Nanobody mutants against a Brevibacterium polyketide cyclase

Target, polyketide cyclase from Brevibacterium: MTRTAPRRHRFVSQWQIPAETHRCWQALCAVDGWPAWWPGMREAHLFAATGTAAPNTRARVVVGSPLGFRLDLLLRLTSATAPHTAKLAVSGDLTGTGTWRAAPDGSGTQMTFEWLVGSRRIAVNACSPLAGWAHRHVMAAGERGLDAHLSPGPPSGRC

Starting nanobody, numbered sequentially along the chain: QVQLVETGGGLVQAGGSLRLSCAASGNISNALLLGWYRQAPGKQRELVAAIINGDILKYADSVQGRFTISRDNAKNAVYLQMNSLTPEDTAVYFCNAVLFDEDDETEGHIYWGQGTQVTVSS

A model of the two together, with the target as the first chain:
Amino acid sequence: MTRTAPRRHRFVSQWQIPAETHRCWQALCAVDGWPAWWPGMREAHLFAATGTAAPNTRARVVVGSPLGFRLDLLLRLTSATAPHTAKLAVSGDLTGTGTWRAAPDGSGTQMTFEWLVGSRRIAVNACSPLAGWAHRHVMAAGERGLDAHLSPGPPSGRC
Amino acid sequence: QVQLVETGGGLVQAGGSLRLSCAASGNISNALLLGWYRQAPGKQRELVAAIINGDILKYADSVQGRFTISRDNAKNAVYLQMNSLTPEDTAVYFCNAVLFDEDDETEGHIYWGQGTQVTVSS
Repeated sequence: MTRTAPRRHRFVSQWQIPAETHRCWQALCAVDGWPAWWPGMREAHLFAATGTAAPNTRARVVVGSPLGFRLDLLLRLTSATAPHTAKLAVSGDLTGTGTWRAAPDGSGTQMTFEWLVGSRRIAVNACSPLAGWAHRHVMAAGERGLDAHLSPGPPSGRC
Repeated sequence: QVQLVETGGGLVQAGGSLRLSCAASGNISNALLLGWYRQAPGKQRELVAAIINGDILKYADSVQGRFTISRDNAKNAVYLQMNSLTPEDTAVYFCNAVLFDEDDETEGHIYWGQGTQVTVSS
């Protein structure tokens, strides 16, 4: 095994969110807000104005793994077509790429996340047999969190 | 390549104040994040305060209102003023910077200082 070429793994998740696609897009572009609705997102810092989705927009996120360690990640937006597609470069504790696609599905939105990532951290690689489960845990929490975050609020006429 | 060096740690009584300084060997004026983290014995490193994009300030809930982060671009430094200290603030404090690489790799880099000990006694 060479020291410069970590093995990459593919992870795919699908979310069904009962909200309009542009609302889903806006919530995902508001990276600073992720810790408020996405369990396991310990920190998120967008290095641009809130909601920016221009090429080369960068963010830092810290993910708390259900396996007990943290992943410190830098994300860079490589392309986006609002509100349907985004592609990311990932560096830090994981390296690789991510894609996101969304389409209307009835009155809601279906999304697909695809990650192709690896790590040079020995502790992360030692947990590789559980990586699929850990990924699904984080993503399932995100789906539930976004659903709750975008749920209708109290009627505005309650004065 | 950037090196970060923290100073200003030490022993202080509860209710007291300290000011931490972080001097950088390389230009940090355009850093995406300048911040302070801390790690208490047996705990994971946690964010204390950060300056995002040069002007957006973030603080951990446990230090809000007691700590103030600031920067001095002329001195290439970032500071943490810590007031009303309690024993729960005892930790090693680390300076952190996120910078992007200007070459064609387009990757950011995360830099850490060596840390400075802060000990708050009752």

All structures and outcomes are computed, not measured, and each effect comes from comparing predicted interfaces.

Mutant 1. N53K changes a binder CDR2 asparagine that rests against target F47. Computed binding goes down sharply. No reliable pose emerges, perhaps because a long, positive side chain is hard to fit beside that aromatic ring.

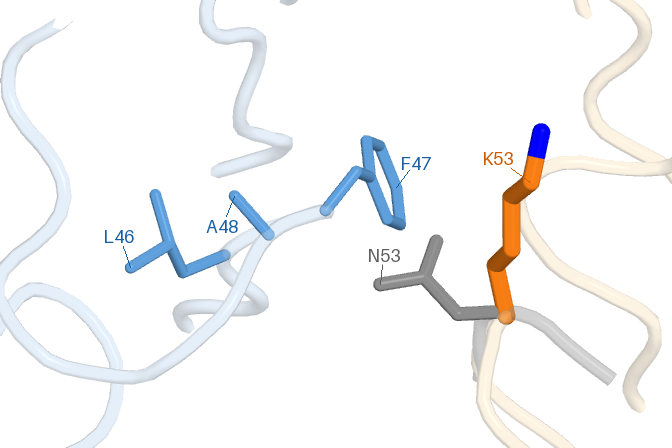
N53K overlaid on the parent's pose near target L46, F47 and A48, with the old side chain gray, the new one orange and the target blue. Dashes in these pictures mark polar contacts in a single prediction; the discussion ignores those that don't recur across predictions.

Mutant 2. F100I+G108K alters the binder's CDR3, where F100 lies against target R58 and G108 grazes target L74. The mutant ranks far lower and cannot be placed with confidence. Losing a flat ring against the arginine could be responsible, as could adding a lysine near an arginine-rich surface.

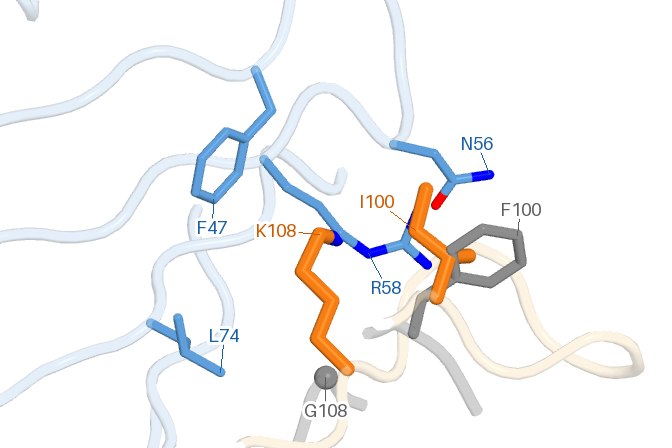
F100I+G108K overlaid on the parent's pose, with target F47, R58 and L74.

Mutant 3. I52H+F100D replaces the binder's I52, which contacts target H45 and F47, and its F100, which contacts target R58. This is a much poorer predicted binder, with no dependable pose. Both mutations make a hydrophobic contact polar, and any attraction between aspartate and R58 apparently fails to compensate.

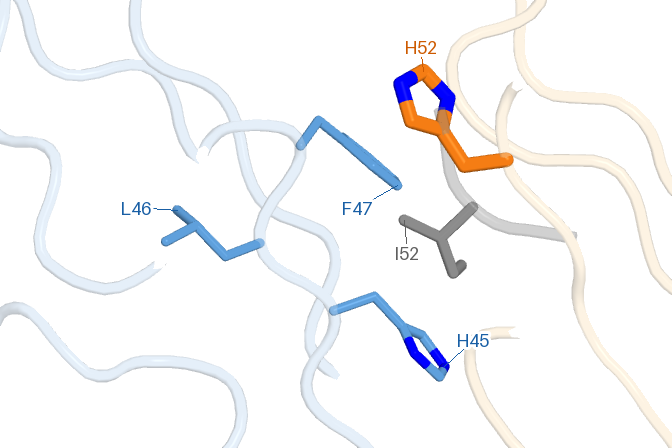
I52H overlaid on the parent's pose, with target H45, L46 and F47.

Mutant 4. E102D shortens an acidic CDR3 residue that has no stable contact with the target. Computed binding goes up, and the mutant becomes the parent. D102 makes no stable contact either, so the contacts do not explain the gain.

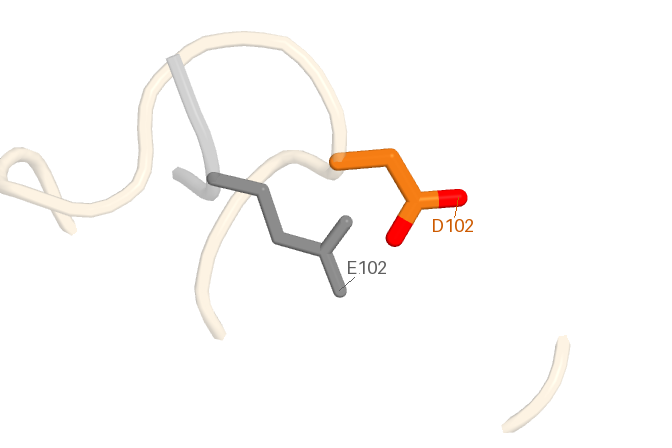
E102D with the old binder overlaid on the new pose and no target residue near enough to draw.

Mutant 5. T106R+G108D changes two lightly engaged CDR3 residues: T106 brushes target R76, and G108 brushes target L74 and S91. The pair is predicted to weaken binding greatly, leaving the pose uncertain. The new arginine may repel R76, or the loop may need glycine at 108.

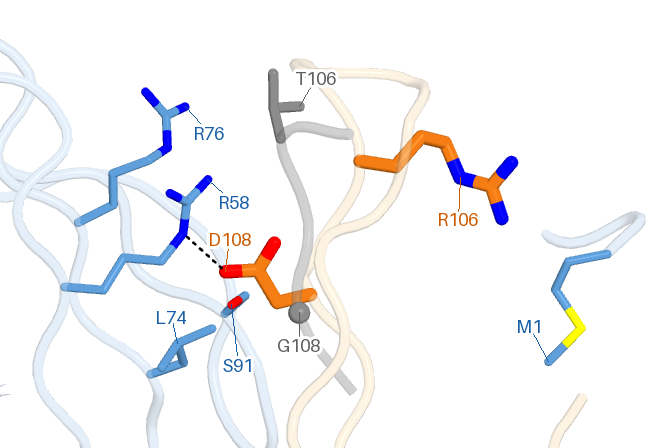
T106R+G108D with target R58, L74, R76 and S91.

Mutant 6. L32M+F100M puts methionine at CDR1 L32, which lies against target F47 and R58, and at F100, which also meets R58. The mutant ranks far lower and has no trustworthy pose. Both sites stay hydrophobic, so shape probably matters at one or both.

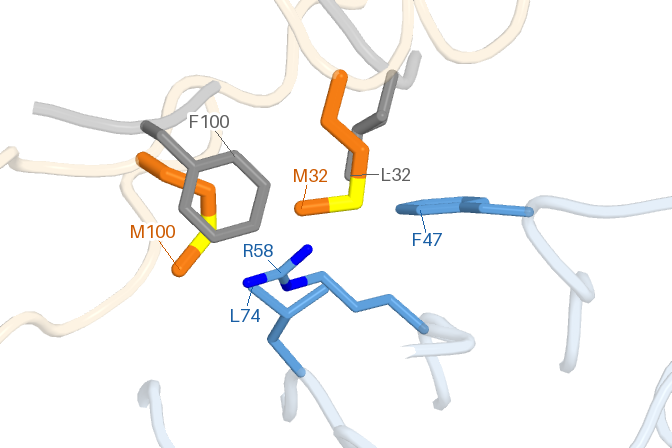
L32M+F100M with target F47, R58 and L74.

Mutant 7. I110L swaps in an isomer at a CDR3 residue seated against target D72 and L74. Computed binding falls steeply, and the nanobody is no longer confidently placed. Isoleucine branches closer to the backbone than leucine, which may matter for the fit or for the loop's shape.

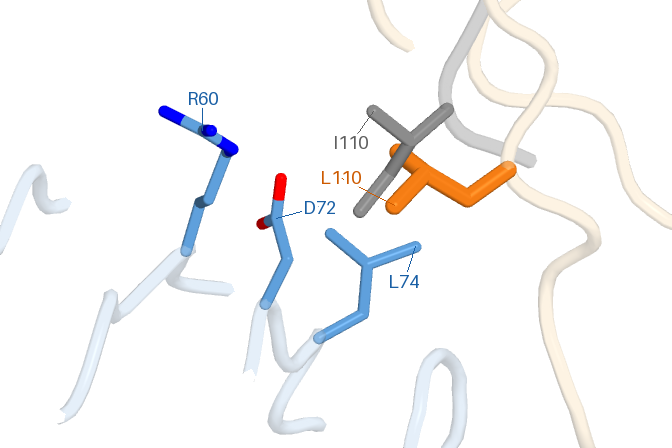
I110L with target R60, D72 and L74.

Mutant 8. L32E+T106G replaces the binder leucine against target F47 and R58 and the threonine that skims target R76. It is a better predicted binder and becomes the parent. E32 keeps the F47 contact and forms a salt bridge with R58, while G106 still only skims R76. Binder F100 gains contact with F47, and binder N53 loses a hydrogen bond to the F47 backbone. The salt bridge is a plausible cause, though neither mutation is tested alone.

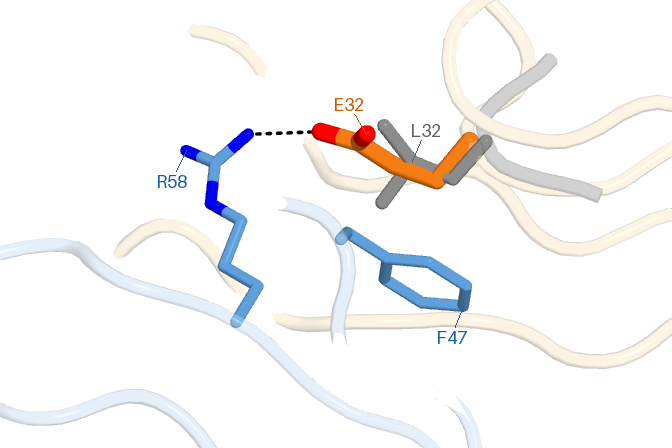
L32E with target F47 and R58.

Mutant 9. G106T+G108I restores threonine near target R76 and replaces binder G108, whose backbone hydrogen-bonds to target S91 in this parent. The mutant ranks far lower, without a reliable pose. Earlier parents tolerated T106, so suspicion falls on I108, whose bulk may distort the backbone facing S91.

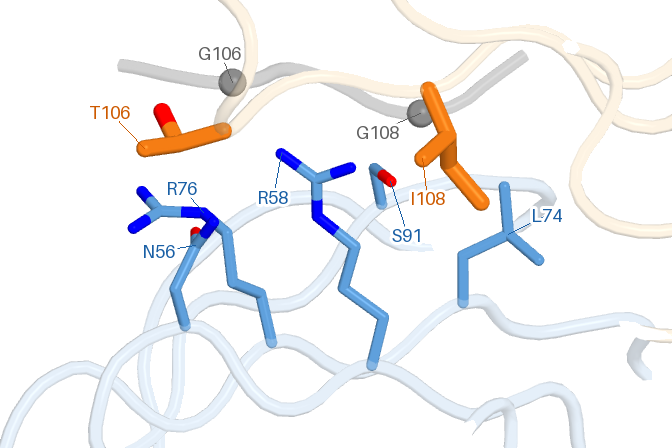
G106T+G108I overlaid on the parent's pose, with target L74, R76 and S91.

Mutant 10. F100L+G106K changes binder F100, now in contact with target F47, R58 and L74, and binder G106, at the edge of target R76. Computed binding goes down heavily, and no convincing pose remains. Leucine may cover less of the patch than the ring does, and lysine may be repelled by R76.

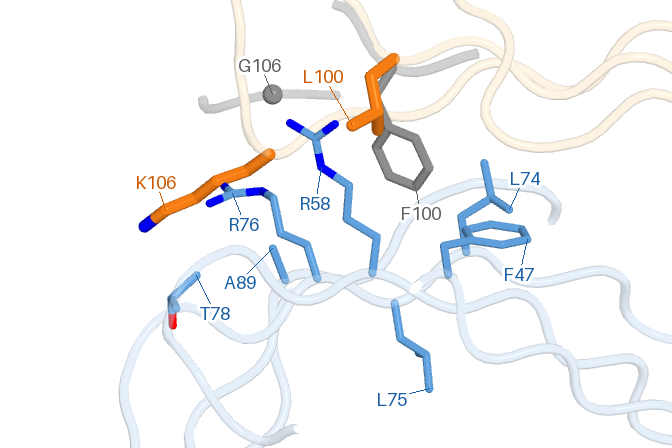
F100L+G106K overlaid on the parent's pose, with target F47, R58, L74 and R76.

Mutant 11. D104Q removes the charge from a CDR3 residue in marginal contact with target R76. Predicted binding is essentially unchanged, and the parent stays. Q104 makes a hydrogen bond with R76 involving the backbone, which may add little at this peripheral site.

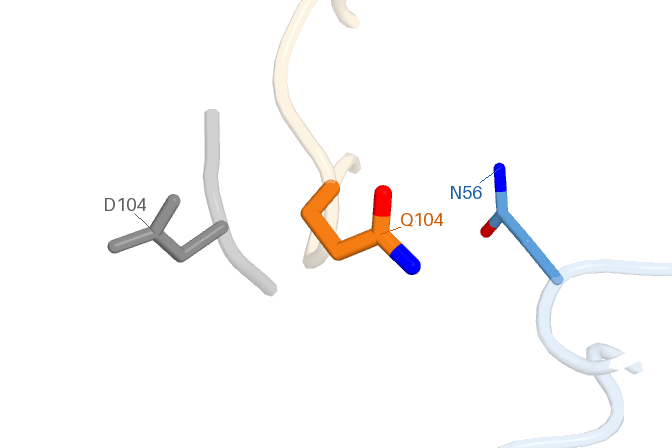
D104Q with target N56.

Mutant 12. F100M, now on its own, replaces the binder ring that meets target F47, R58 and L74. It is predicted to weaken binding severely, and the pose becomes unreliable. A flexible hydrophobic chain apparently cannot stand in for the ring, which could also account for mutant 6 and fits every other replacement of F100.

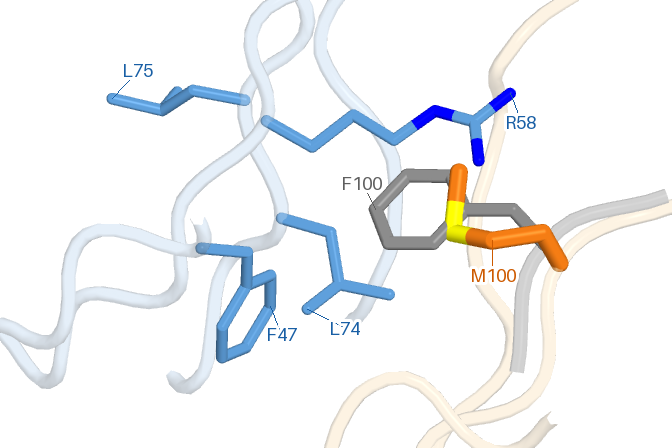
F100M overlaid on the parent's pose, with target F47, R58 and L74.

Mutant 13. L33Y+H109F changes CDR1 L33, which sits against target H45 and F47, and CDR3 H109, which grazes target L74. The mutant ranks about level with the parent and is not kept. Y33 retains the leucine's contacts and also reaches target R60, while F109 still only grazes L74. Both sites seem to accept these rings, unless opposite effects cancel.

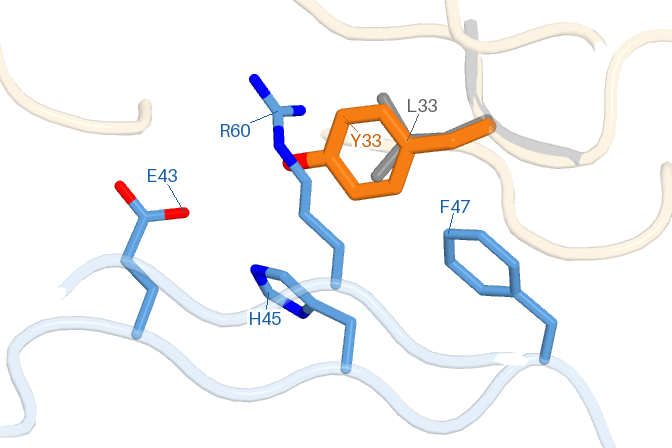
L33Y with target E43, H45, F47 and R60.

Mutant 14. G108N adds a side chain to the binder glycine whose backbone bonds to target S91. This is a far poorer predicted binder, with no credible pose. Lysine, aspartate, isoleucine and now asparagine all appear here in mutants with large losses, suggesting that the position needs glycine's small size or backbone freedom.

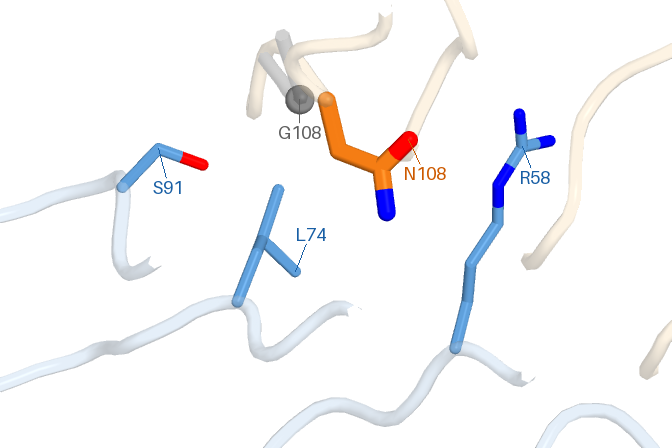
G108N overlaid on the parent's pose, with target R58, L74 and S91.

Mutant 15. V98L enlarges a CDR3 residue nestled among target F47, R60 and L74. Computed binding drops drastically, and the placement is uncertain. The space probably fits valine closely and cannot take a longer side chain.

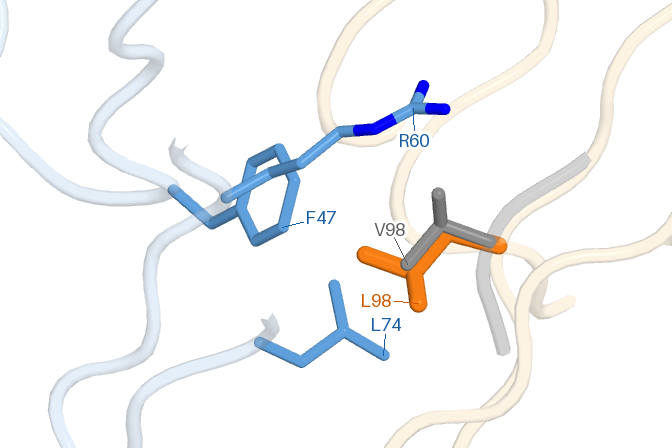
V98L overlaid on the parent's pose, with target F47, R60 and L74.

Mutant 16. H109I replaces the binder histidine that lightly touches target L74. The mutant ranks lower and is set aside. I109 touches L74 just as lightly, and binder D102 gains a salt bridge with target R58, so the contacts do not explain the loss. Given mutant 13, a ring may suit this part of the loop better than a branched chain.

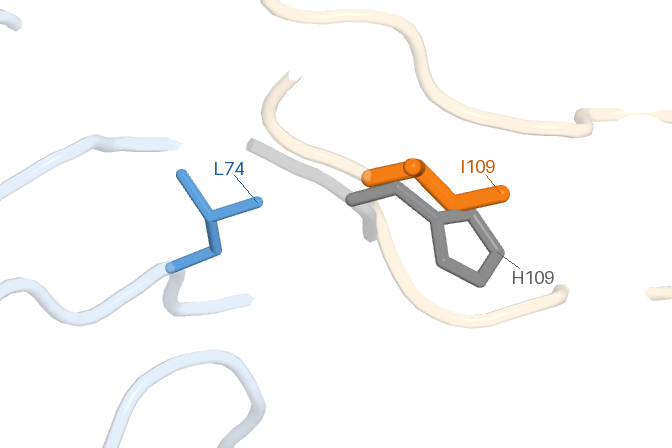
H109I with target L74.

Mutant 17. L33F+N53S changes binder L33, against target H45 and F47, and binder N53, against F47. The pair is predicted to strengthen binding and is kept. F33 contacts both H45 and F47, while S53 only brushes target F47 and A48. Binder Q44 loses its packing against target R70, and binder V98 loses its contact with F47. Phenylalanine may fit the two target rings well, or serine may relieve crowding, but their contributions are not separated.

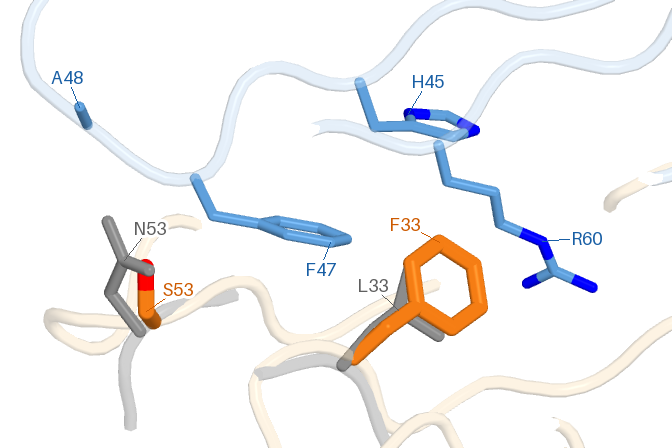
L33F+N53S with target H45, F47, A48 and R60.

Mutant 17 is the best design overall. It carries L32E+L33F+N53S+E102D+T106G and ranks far higher than the start, with a confidently predicted interface.

Final nanobody: QVQLVETGGGLVQAGGSLRLSCAASGNISNAEFLGWYRQAPGKQRELVAAIISGDILKYADSVQGRFTISRDNAKNAVYLQMNSLTPEDTAVYFCNAVLFDDDDEGEGHIYWGQGTQVTVSS

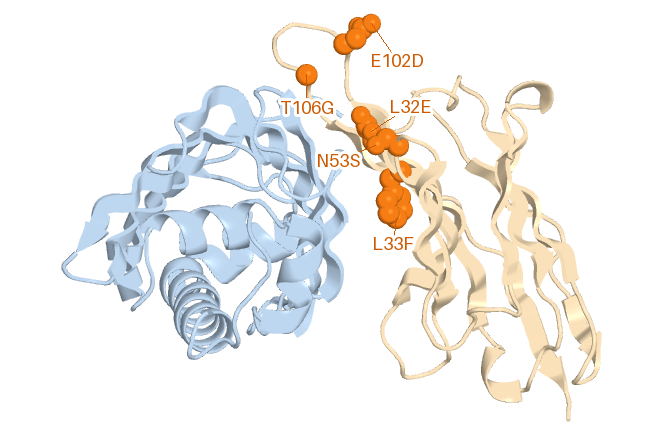
The final complex, with the target pale blue, the binder pale orange and the side chains that differ from the start as orange spheres.

Against this target, the predictions favor closely fitted hydrophobic side chains over the patch formed by target H45, F47 and L74. Binder F33 and I52 cover H45 and F47, and an aromatic ring at binder 100 spans F47, R58 and L74. Branched residues of the right shape complete the fit, with binder V98 against target R60 and L74 and binder I110 against target D72 and L74.

Around that patch, the favored design matches the target's charged and polar groups. Binder E32 pairs with target R58, and binder K58 pairs with target D32 and hydrogen-bonds to H45. Binder Y37 hydrogen-bonds to target E43 and R60, and binder N96 to R60, although K58, Y37 and N96 are never varied.

Elsewhere on the binder, the predictions favor glycine at 108, a small residue at 53 and 106, aspartate at 102 and probably a ring at 109. They disfavor replacing F100, putting leucine at 98 or 110, and placing lysine at 53. Positive charge at 106, near target R76, also looks unpromising, though it is only tried alongside other mutations.